Mutating a minibinder against a bacterial DUF3088 domain-containing protein

The target, a bacterial DUF3088 domain-containing protein or one domain of it, has this sequence: MRDTLYVLRPGFSDKGAVWFCPYSAQVIGLLTYYPRLRETLDVVELDFMKPRYPVATLLGEDHQSLPVLVLGAGSPSSAKDVHVEEAGGVRYVSKTIEILRYLAATRGLPAPH

The starting binder, a helical design of 67 residues, has this sequence: MEELIEEIVENMGSLRAVDRALRRLAKRYGRAKAAELYPLYFRAREKGRVSRRALRRFRREAREALR

Computed backbone of the complex, before any changes:
């Protein structure tokens, strides 16, 4: 199964204003630089409001921050300078810079500086 | 298995309803298996309206994932 990248849908409302998530934008930016990356993973946009299904169900209510990369069954469990986390048998990467490192290392792309 | 797959199919328009089915699936088969089904659901919804062909593909792939 493929890795799944969950990001916040841009243009969400909060505190009477409209926003985008700069961390989600960074990982989408990588997909913009290297469009073929989308062929190796699923990208899912989620709404801002909690509970953020499916992330809350898969990772737990305390682990709903986005972006998050949920690893597929055959995906490497390690990469240089990446902390791969696990909750209930689900492996994932939750820090934005580490998501970029993981995707770059496993797909043969330039590393984030 | 078939009951949970069909519950997802019947509720394709509601992520909240689909998540309830997937919580039960996670309880029975583990969170890792539930994590495999969410992308299949999102792919089936990719173009908004769900075709009969997309539903047949979802059922096939969900059964395979849960085997």
């Amino acid at each position: 199964m493929r890795d799944t990248l969950y990001v916040l849908r841009p243009g969400f409302s909060d505190k009477g204003a409209v926003w985008f998530c700069p961390y989600s934008a960074q990982v989408i930016g990588l997909l913009t630089y290297y469009p073929r990356l989308r062929e190796t993973l699923d990208v899912v946009e989620l709404d801002f409001m909690k509970p953020r299904y499916p992330v809350a169900t898969l990772l737990g209510e305390d682990h709903q921050s986005l972006p998050v990369l949920v690893l597929g069954a055959g995906s490497p469990s390690s990469a240089k300078d990446v902390h791969v986390e696990e909750a209930g048998g689900v492996r994932y990467v939750s820090k934005t810079i580490e998501i970029l490192r993981y995707l770059a290392a496993t797909r043969g792309l330039p590393a984030p500086h | 298995m078939e009951e949970l797959i069909e519950e997802i199919v019947e509720n394709m328009g509601s992520l909240r309803a689909v998540d309830r089915a997937l919580r039960r699936l996670a309880k029975r088969y583990g969170r890792a298996k539930a994590a495999e089904l969410y992308p299949l659901y999102f792919r089936a919804r990719e173009k908004g309206r769900v075709s009969r062909r997309a539903l047949r593909r979802f059922r096939r792939e969900a059964r395979e994932a849960l085997r």

The site spans helical, strand and loop surfaces of the target. The binder's second helix lies against target Tyr53 and Thr57, while its third helix covers nonpolar target residues, including Val44, Pro54, Leu58 and Val90, and reaches the charged Asp42 and the target's N-terminus. All structures and binding effects described here are inferred by computation, not measured. Each mutant is built on, and compared with, the best design so far, called the parent sequence.

Problem: Would a binder with asparagine in place of Asp19 and tryptophan in place of Arg31 outcompete the parent sequence for the target?

Solution: No, it is predicted to lose badly. In the parent, Asp19 rests against target Tyr53 and hydrogen-bonds to target Thr57, while Arg31 meets target Gly88. The mutant has no reliable modelled placement, and neither mutation can be blamed separately.

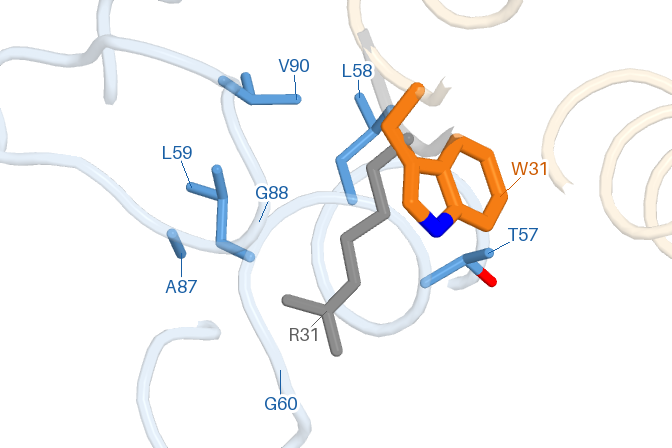
Tryptophan in place of binder Arg31 near target Leu58 and Gly88, with the old side chain gray, the new one orange and target residues blue. Each close-up shows one of several predicted models, with close polar atoms joined by dashes; the description keeps to bonds found in a majority of the models.

Problem: Does phenylalanine in place of Leu15 strengthen the binder's hold on the target?

Solution: No, predicted binding stays about the same, and the parent is kept. Either side chain lies against target Tyr53, so the ring seems to add little. Binder Asp19 also loses its hydrogen bond to target Thr57.

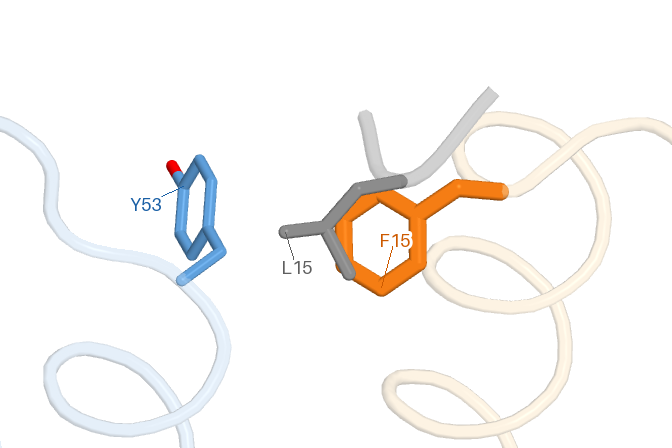
Phenylalanine in place of binder Leu15, with target Tyr53.

Problem: With phenylalanine in place of binder Leu40, is binding stronger or weaker?

Solution: Weaker, by prediction. Leucine contacts target Met1, and a rigid ring may fit there less easily, though the mutant's position is too uncertain to confirm this.

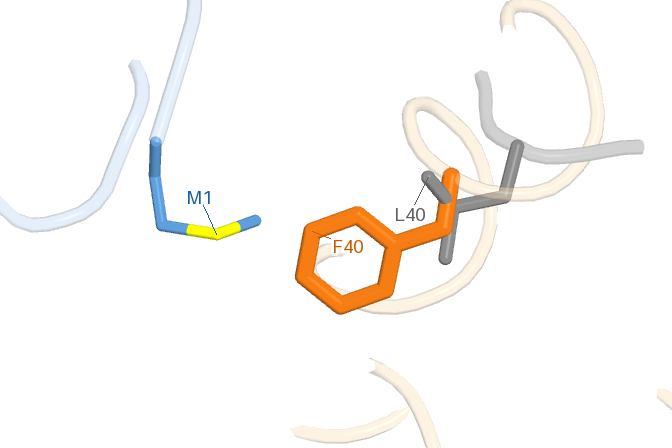
Phenylalanine in place of binder Leu40, with target Met1.

Problem: Would a binder with phenylalanine in place of Asp19 outcompete the parent sequence?

Solution: No, it is expected to lose by a wide margin. No dependable complex emerges, but phenylalanine cannot make aspartate's side-chain hydrogen bond to target Thr57, and its bulk may crowd target Tyr53.

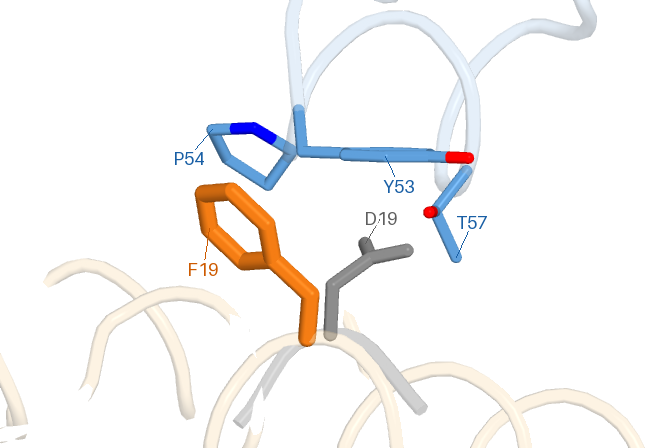
Phenylalanine in place of binder Asp19, with target Tyr53, Pro54 and Thr57.

Problem: Does arginine in place of binder Asp19 strengthen binding?

Solution: No, computed binding gets much weaker, and the binder's placement is unresolved. Arginine can form hydrogen bonds, but it is long and positively charged. Together with the phenylalanine result, this suggests that the spot beside target Thr57 suits a short polar group.

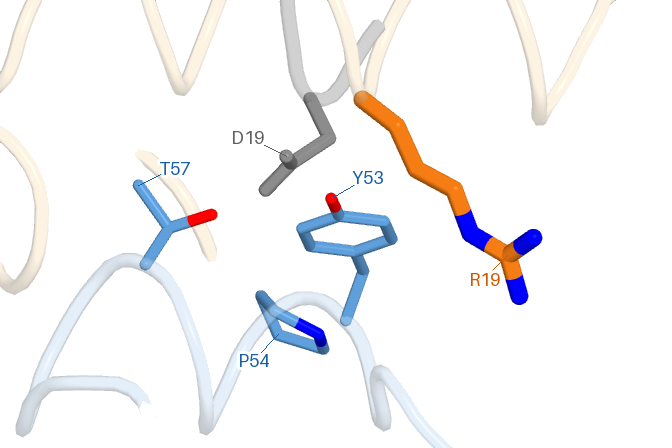
Arginine in place of binder Asp19, with target Tyr53, Pro54 and Thr57.

Problem: With tryptophan in place of binder Arg31 and lysine in place of binder Glu36, is binding stronger or weaker?

Solution: Much weaker, as modelled. The original residues touch target Gly88 and Met1 respectively, and the new contacts cannot be assigned. Trp31 has now appeared in two losing mutants, which casts suspicion on it without isolating its effect.

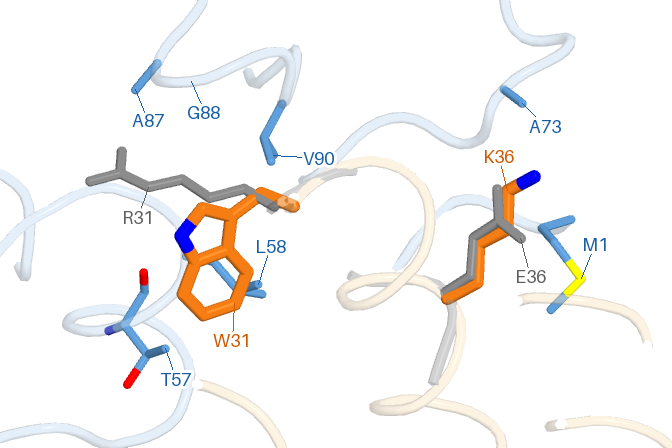
Tryptophan and lysine in place of binder Arg31 and Glu36, overlaid on the parent's pose, with target Met1, Leu58 and Gly88.

Problem: Would a binder with phenylalanine in place of Tyr38 outcompete the parent sequence?

Solution: Yes, it is predicted to, and Phe38 is carried forward. Tyrosine contacts target Pro54 and Leu58, whereas phenylalanine settles against target Tyr6, Val44 and Pro54. Removing the hydroxyl probably lets the ring occupy this largely nonpolar patch without burying a polar group. Elsewhere, binder Leu22 gains contact with target Leu58, and binder Phe42 parts from target Pro54.

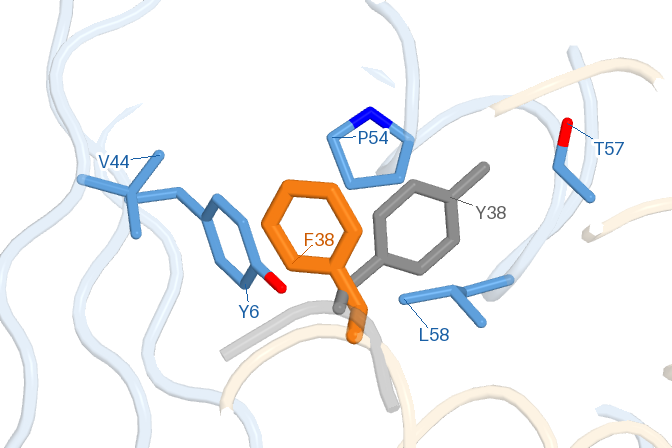
Phenylalanine in place of binder Tyr38, with target Tyr6, Val44, Pro54 and Leu58.

Problem: Does lysine in place of binder Arg43 strengthen binding?

Solution: No, predicted binding falls sharply. Arginine forms a salt bridge with target Asp42, despite the like charge of target Arg2 nearby, while the mutant finds no trustworthy placement. Since lysine keeps the charge, arginine's reach or its broad, hydrogen-bonding guanidinium group may be what matters.

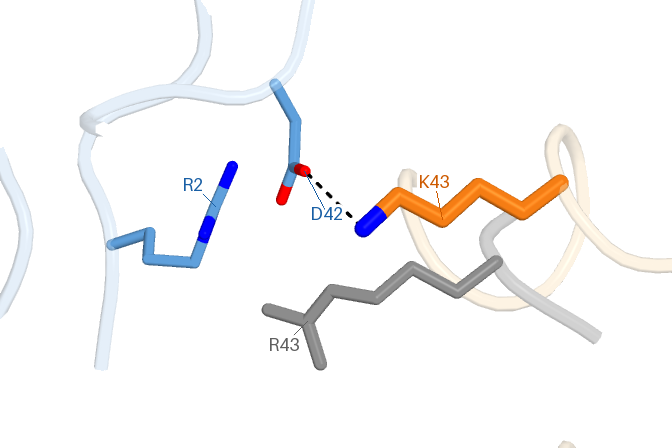
Lysine in place of binder Arg43, with target Arg2 and Asp42.

Problem: Which word fits binding with arginine in place of binder Leu40, stronger or weaker?

Solution: Weaker, and the predicted drop is large. Arginine only grazes target Met1, against which leucine rests, and binder Leu22 loses contact with target Leu58. With phenylalanine also disfavored, position 40 seems to prefer an aliphatic side chain, though these small shifts hardly explain so large a loss.

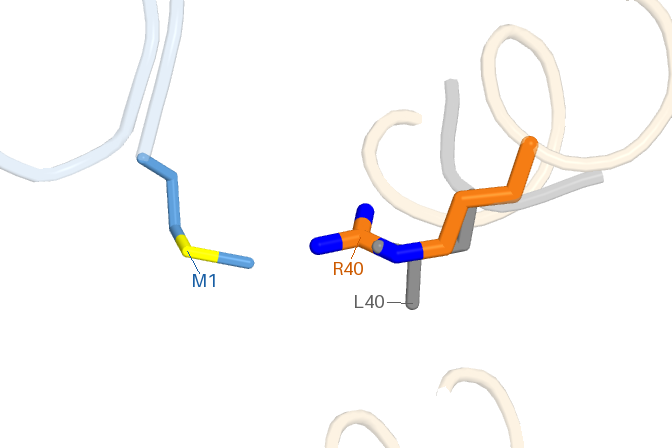
Arginine in place of binder Leu40, with target Met1.

Problem: Would a binder with leucine in place of Arg43 outcompete the parent sequence?

Solution: No, it is expected to fall far behind, and its bound position is uncertain. Leucine removes any repulsion from target Arg2 but cannot form the salt bridge to target Asp42, which appears to count for more.

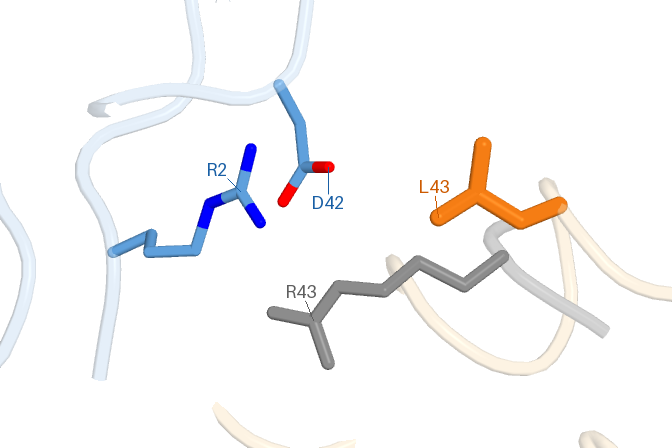
Leucine in place of binder Arg43, overlaid on the parent's pose, with target Arg2 and Asp42.

Problem: Does tyrosine in place of binder Arg16 strengthen binding?

Solution: No, modelled binding becomes much weaker. Arg16 only brushes target Tyr53, and the mutant yields no reliable complex, so the contacts leave this loss unexplained.

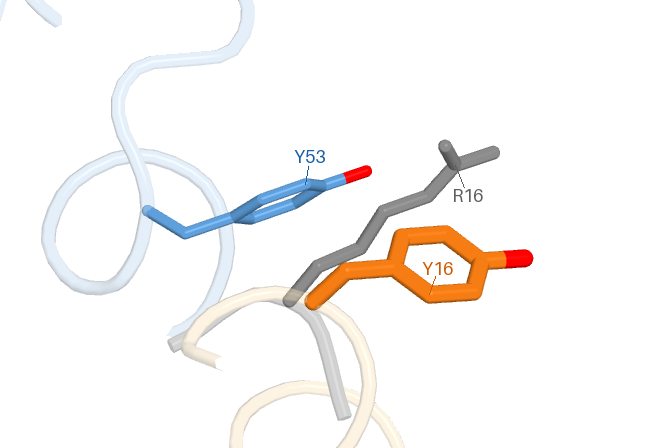
Tyrosine in place of binder Arg16, with target Tyr53.

Problem: With alanine in place of both Glu36 and Pro39 in the binder, is binding stronger or weaker?

Solution: Weaker, by prediction. Ala36 keeps the contact with target Met1, but where proline sits against target Asp42, Ala39 merely skims that residue and target Thr4. Binder Ala35 also loses touch with target Val90. Looser packing is a plausible cause, though the two mutations are not separated here.

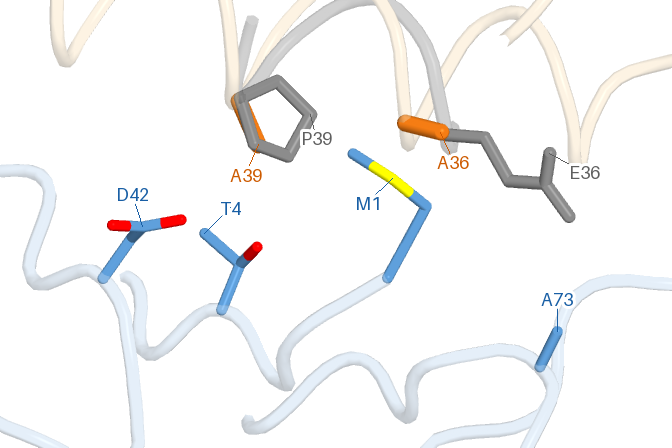
Alanines in place of binder Glu36 and Pro39, with target Met1, Thr4 and Asp42.

Problem: Would a binder with proline in place of Leu37 outcompete the parent sequence?

Solution: No, it is predicted to lose heavily. Leu37 has no consistent contact with the target, and the mutant cannot be placed with confidence. Proline lacks the backbone hydrogen-bond donor that a helix uses, so it may distort the third helix and displace neighbors that do bind.

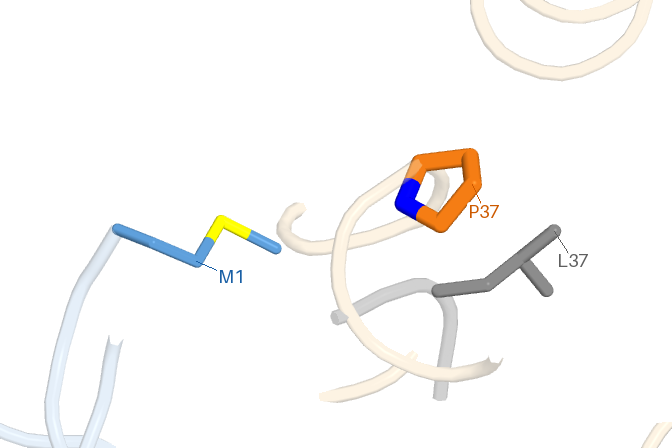
Proline in place of binder Leu37, overlaid on the parent's pose, with target Met1.

Problem: Do asparagine in place of binder Asp19 and isoleucine in place of binder Ala35 together strengthen binding?

Solution: Yes, predicted binding is much stronger, and both mutations join the parent sequence. Asn19 preserves the contact with target Tyr53 and the hydrogen bond to target Thr57, so that bond apparently needs no charge. Ile35 keeps alanine's contacts with target Leu58 and Val90 and also reaches target Val70. Better filling of this hydrophobic patch is a plausible explanation, but neither mutation is tested alone.

Elsewhere, binder Arg31, Phe38 and Phe42 gain contacts with target Leu58, Leu46 and Glu45 respectively, while binder Leu22 and Leu40 ease away from target Leu58 and Met1. That Asn19 is tolerated here adds to the suspicion on Trp31 in the first mutant.

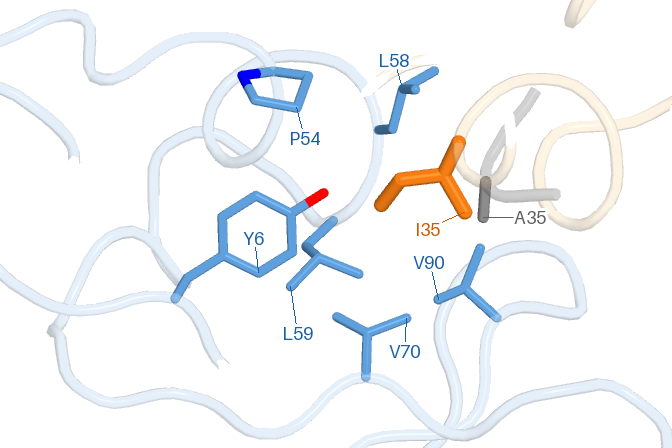
Isoleucine in place of binder Ala35, with target Leu58, Val70 and Val90.

Problem: With tyrosine in place of binder Phe38 and glutamine in place of binder Arg43, is binding stronger or weaker?

Solution: Far weaker, as computed, with no dependable placement. Tyrosine returns a hydroxyl to a ring nestled among target Tyr6, Val44, Leu46 and Pro54, and neutral glutamine cannot form a salt bridge with target Asp42. Earlier mutants suggest that both could hurt, but their shares are unknown.

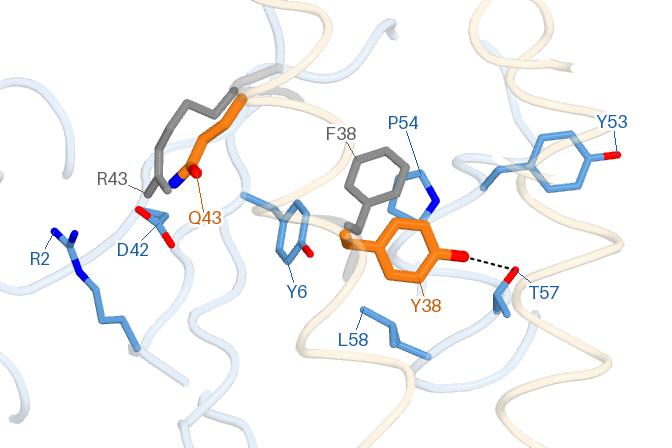
Tyrosine and glutamine in place of binder Phe38 and Arg43, with target Arg2, Tyr6, Asp42 and Pro54.

Problem: Would a binder with tyrosine in place of Phe42 outcompete the parent sequence?

Solution: Yes, it is expected to, and Tyr42 is carried forward. Phenylalanine lies against target Val44 and Glu45. Tyrosine keeps the Val44 contact and hydrogen-bonds to the backbone of Glu45. A hydroxyl probably helps here because it finds a partner, which it does not appear to do at binder position 38.

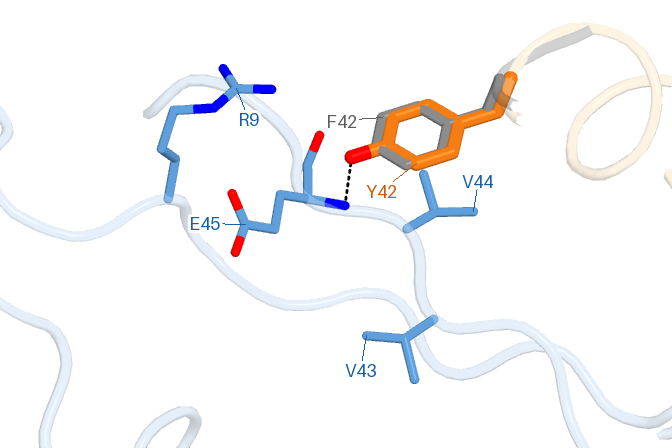
Tyrosine in place of binder Phe42, with target Val44 and Glu45.

Problem: Does threonine in place of binder Leu22 strengthen binding?

Solution: No, predicted binding gets much weaker. Leucine only lightly touches target Pro54 and Leu58, whereas threonine sits against Leu58, and binder Phe38 gains contact with target Tyr53. These contacts do not explain the loss. Threonine, being polar and beta-branched, may support the binder's helical fold less well.

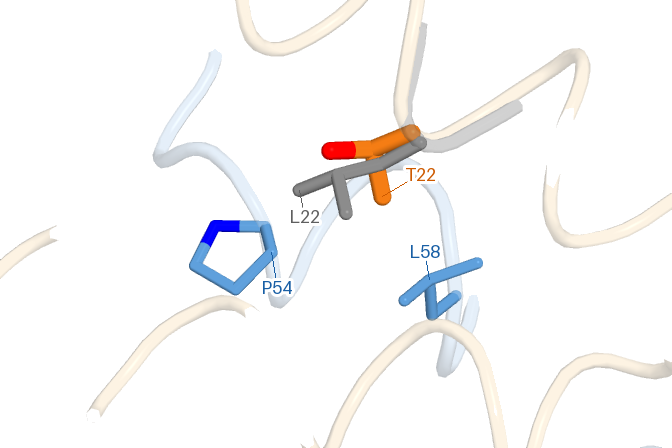
Threonine in place of binder Leu22, with target Pro54 and Leu58.

Problem: Which word fits binding with alanine in place of binder Pro39, stronger or weaker?

Solution: Weaker, by a large predicted margin. Proline fits against target Thr4 and Asp42, which alanine scarcely reaches. Binder Phe38 also loses target Leu46, although binder Ala34 gains contact with target Leu58. With this mutation now isolated, proline's ring seems to supply useful packing, and it may also shape the helix to suit the site.

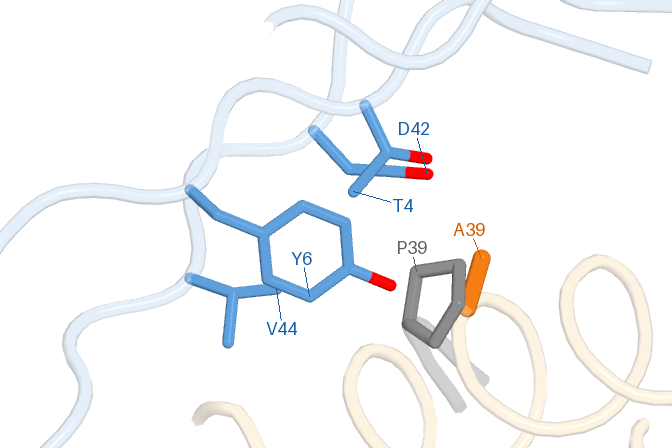
Alanine in place of binder Pro39, with target Thr4, Tyr6, Asp42 and Val44.

The best design overall carries Asn19, Ile35, Phe38 and Tyr42, and is predicted to bind far better than the starting binder, with a confidently modelled interface. Its sequence is: MEELIEEIVENMGSLRAVNRALRRLAKRYGRAKAIELFPLYYRAREKGRVSRRALRRFRREAREALR

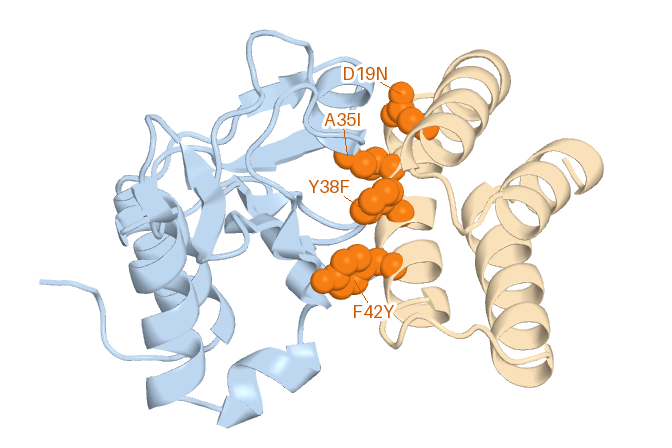
The whole final complex, with the target pale blue, the binder pale orange and the side chains that differ from the start as orange spheres.

For this target, the predictions favor a hydrophobic center bordered by well-placed polar groups. At the center, binder Phe38 meets target Tyr6, Val44, Leu46 and Pro54, and binder Ile35, favored in combination with Asn19, meets target Leu58, Val70 and Val90. Around them, the favored binder residues are a short polar one at 19 for target Thr57, proline at 39 against target Thr4 and Asp42, tyrosine at 42 for the backbone of target Glu45, and arginine at 43 for the salt bridge to target Asp42. Either leucine or phenylalanine at binder position 15 can cover target Tyr53.

In the binder, the predictions disfavor large side chains at 19, a hydroxyl at 38, alanine at 39, proline at 37 and even a charge-preserving lysine at 43, while tryptophan at 31 remains suspect. They also favor keeping binder Arg16, Leu22 and Leu40, whose tested replacements fare poorly despite how little these residues touch the target.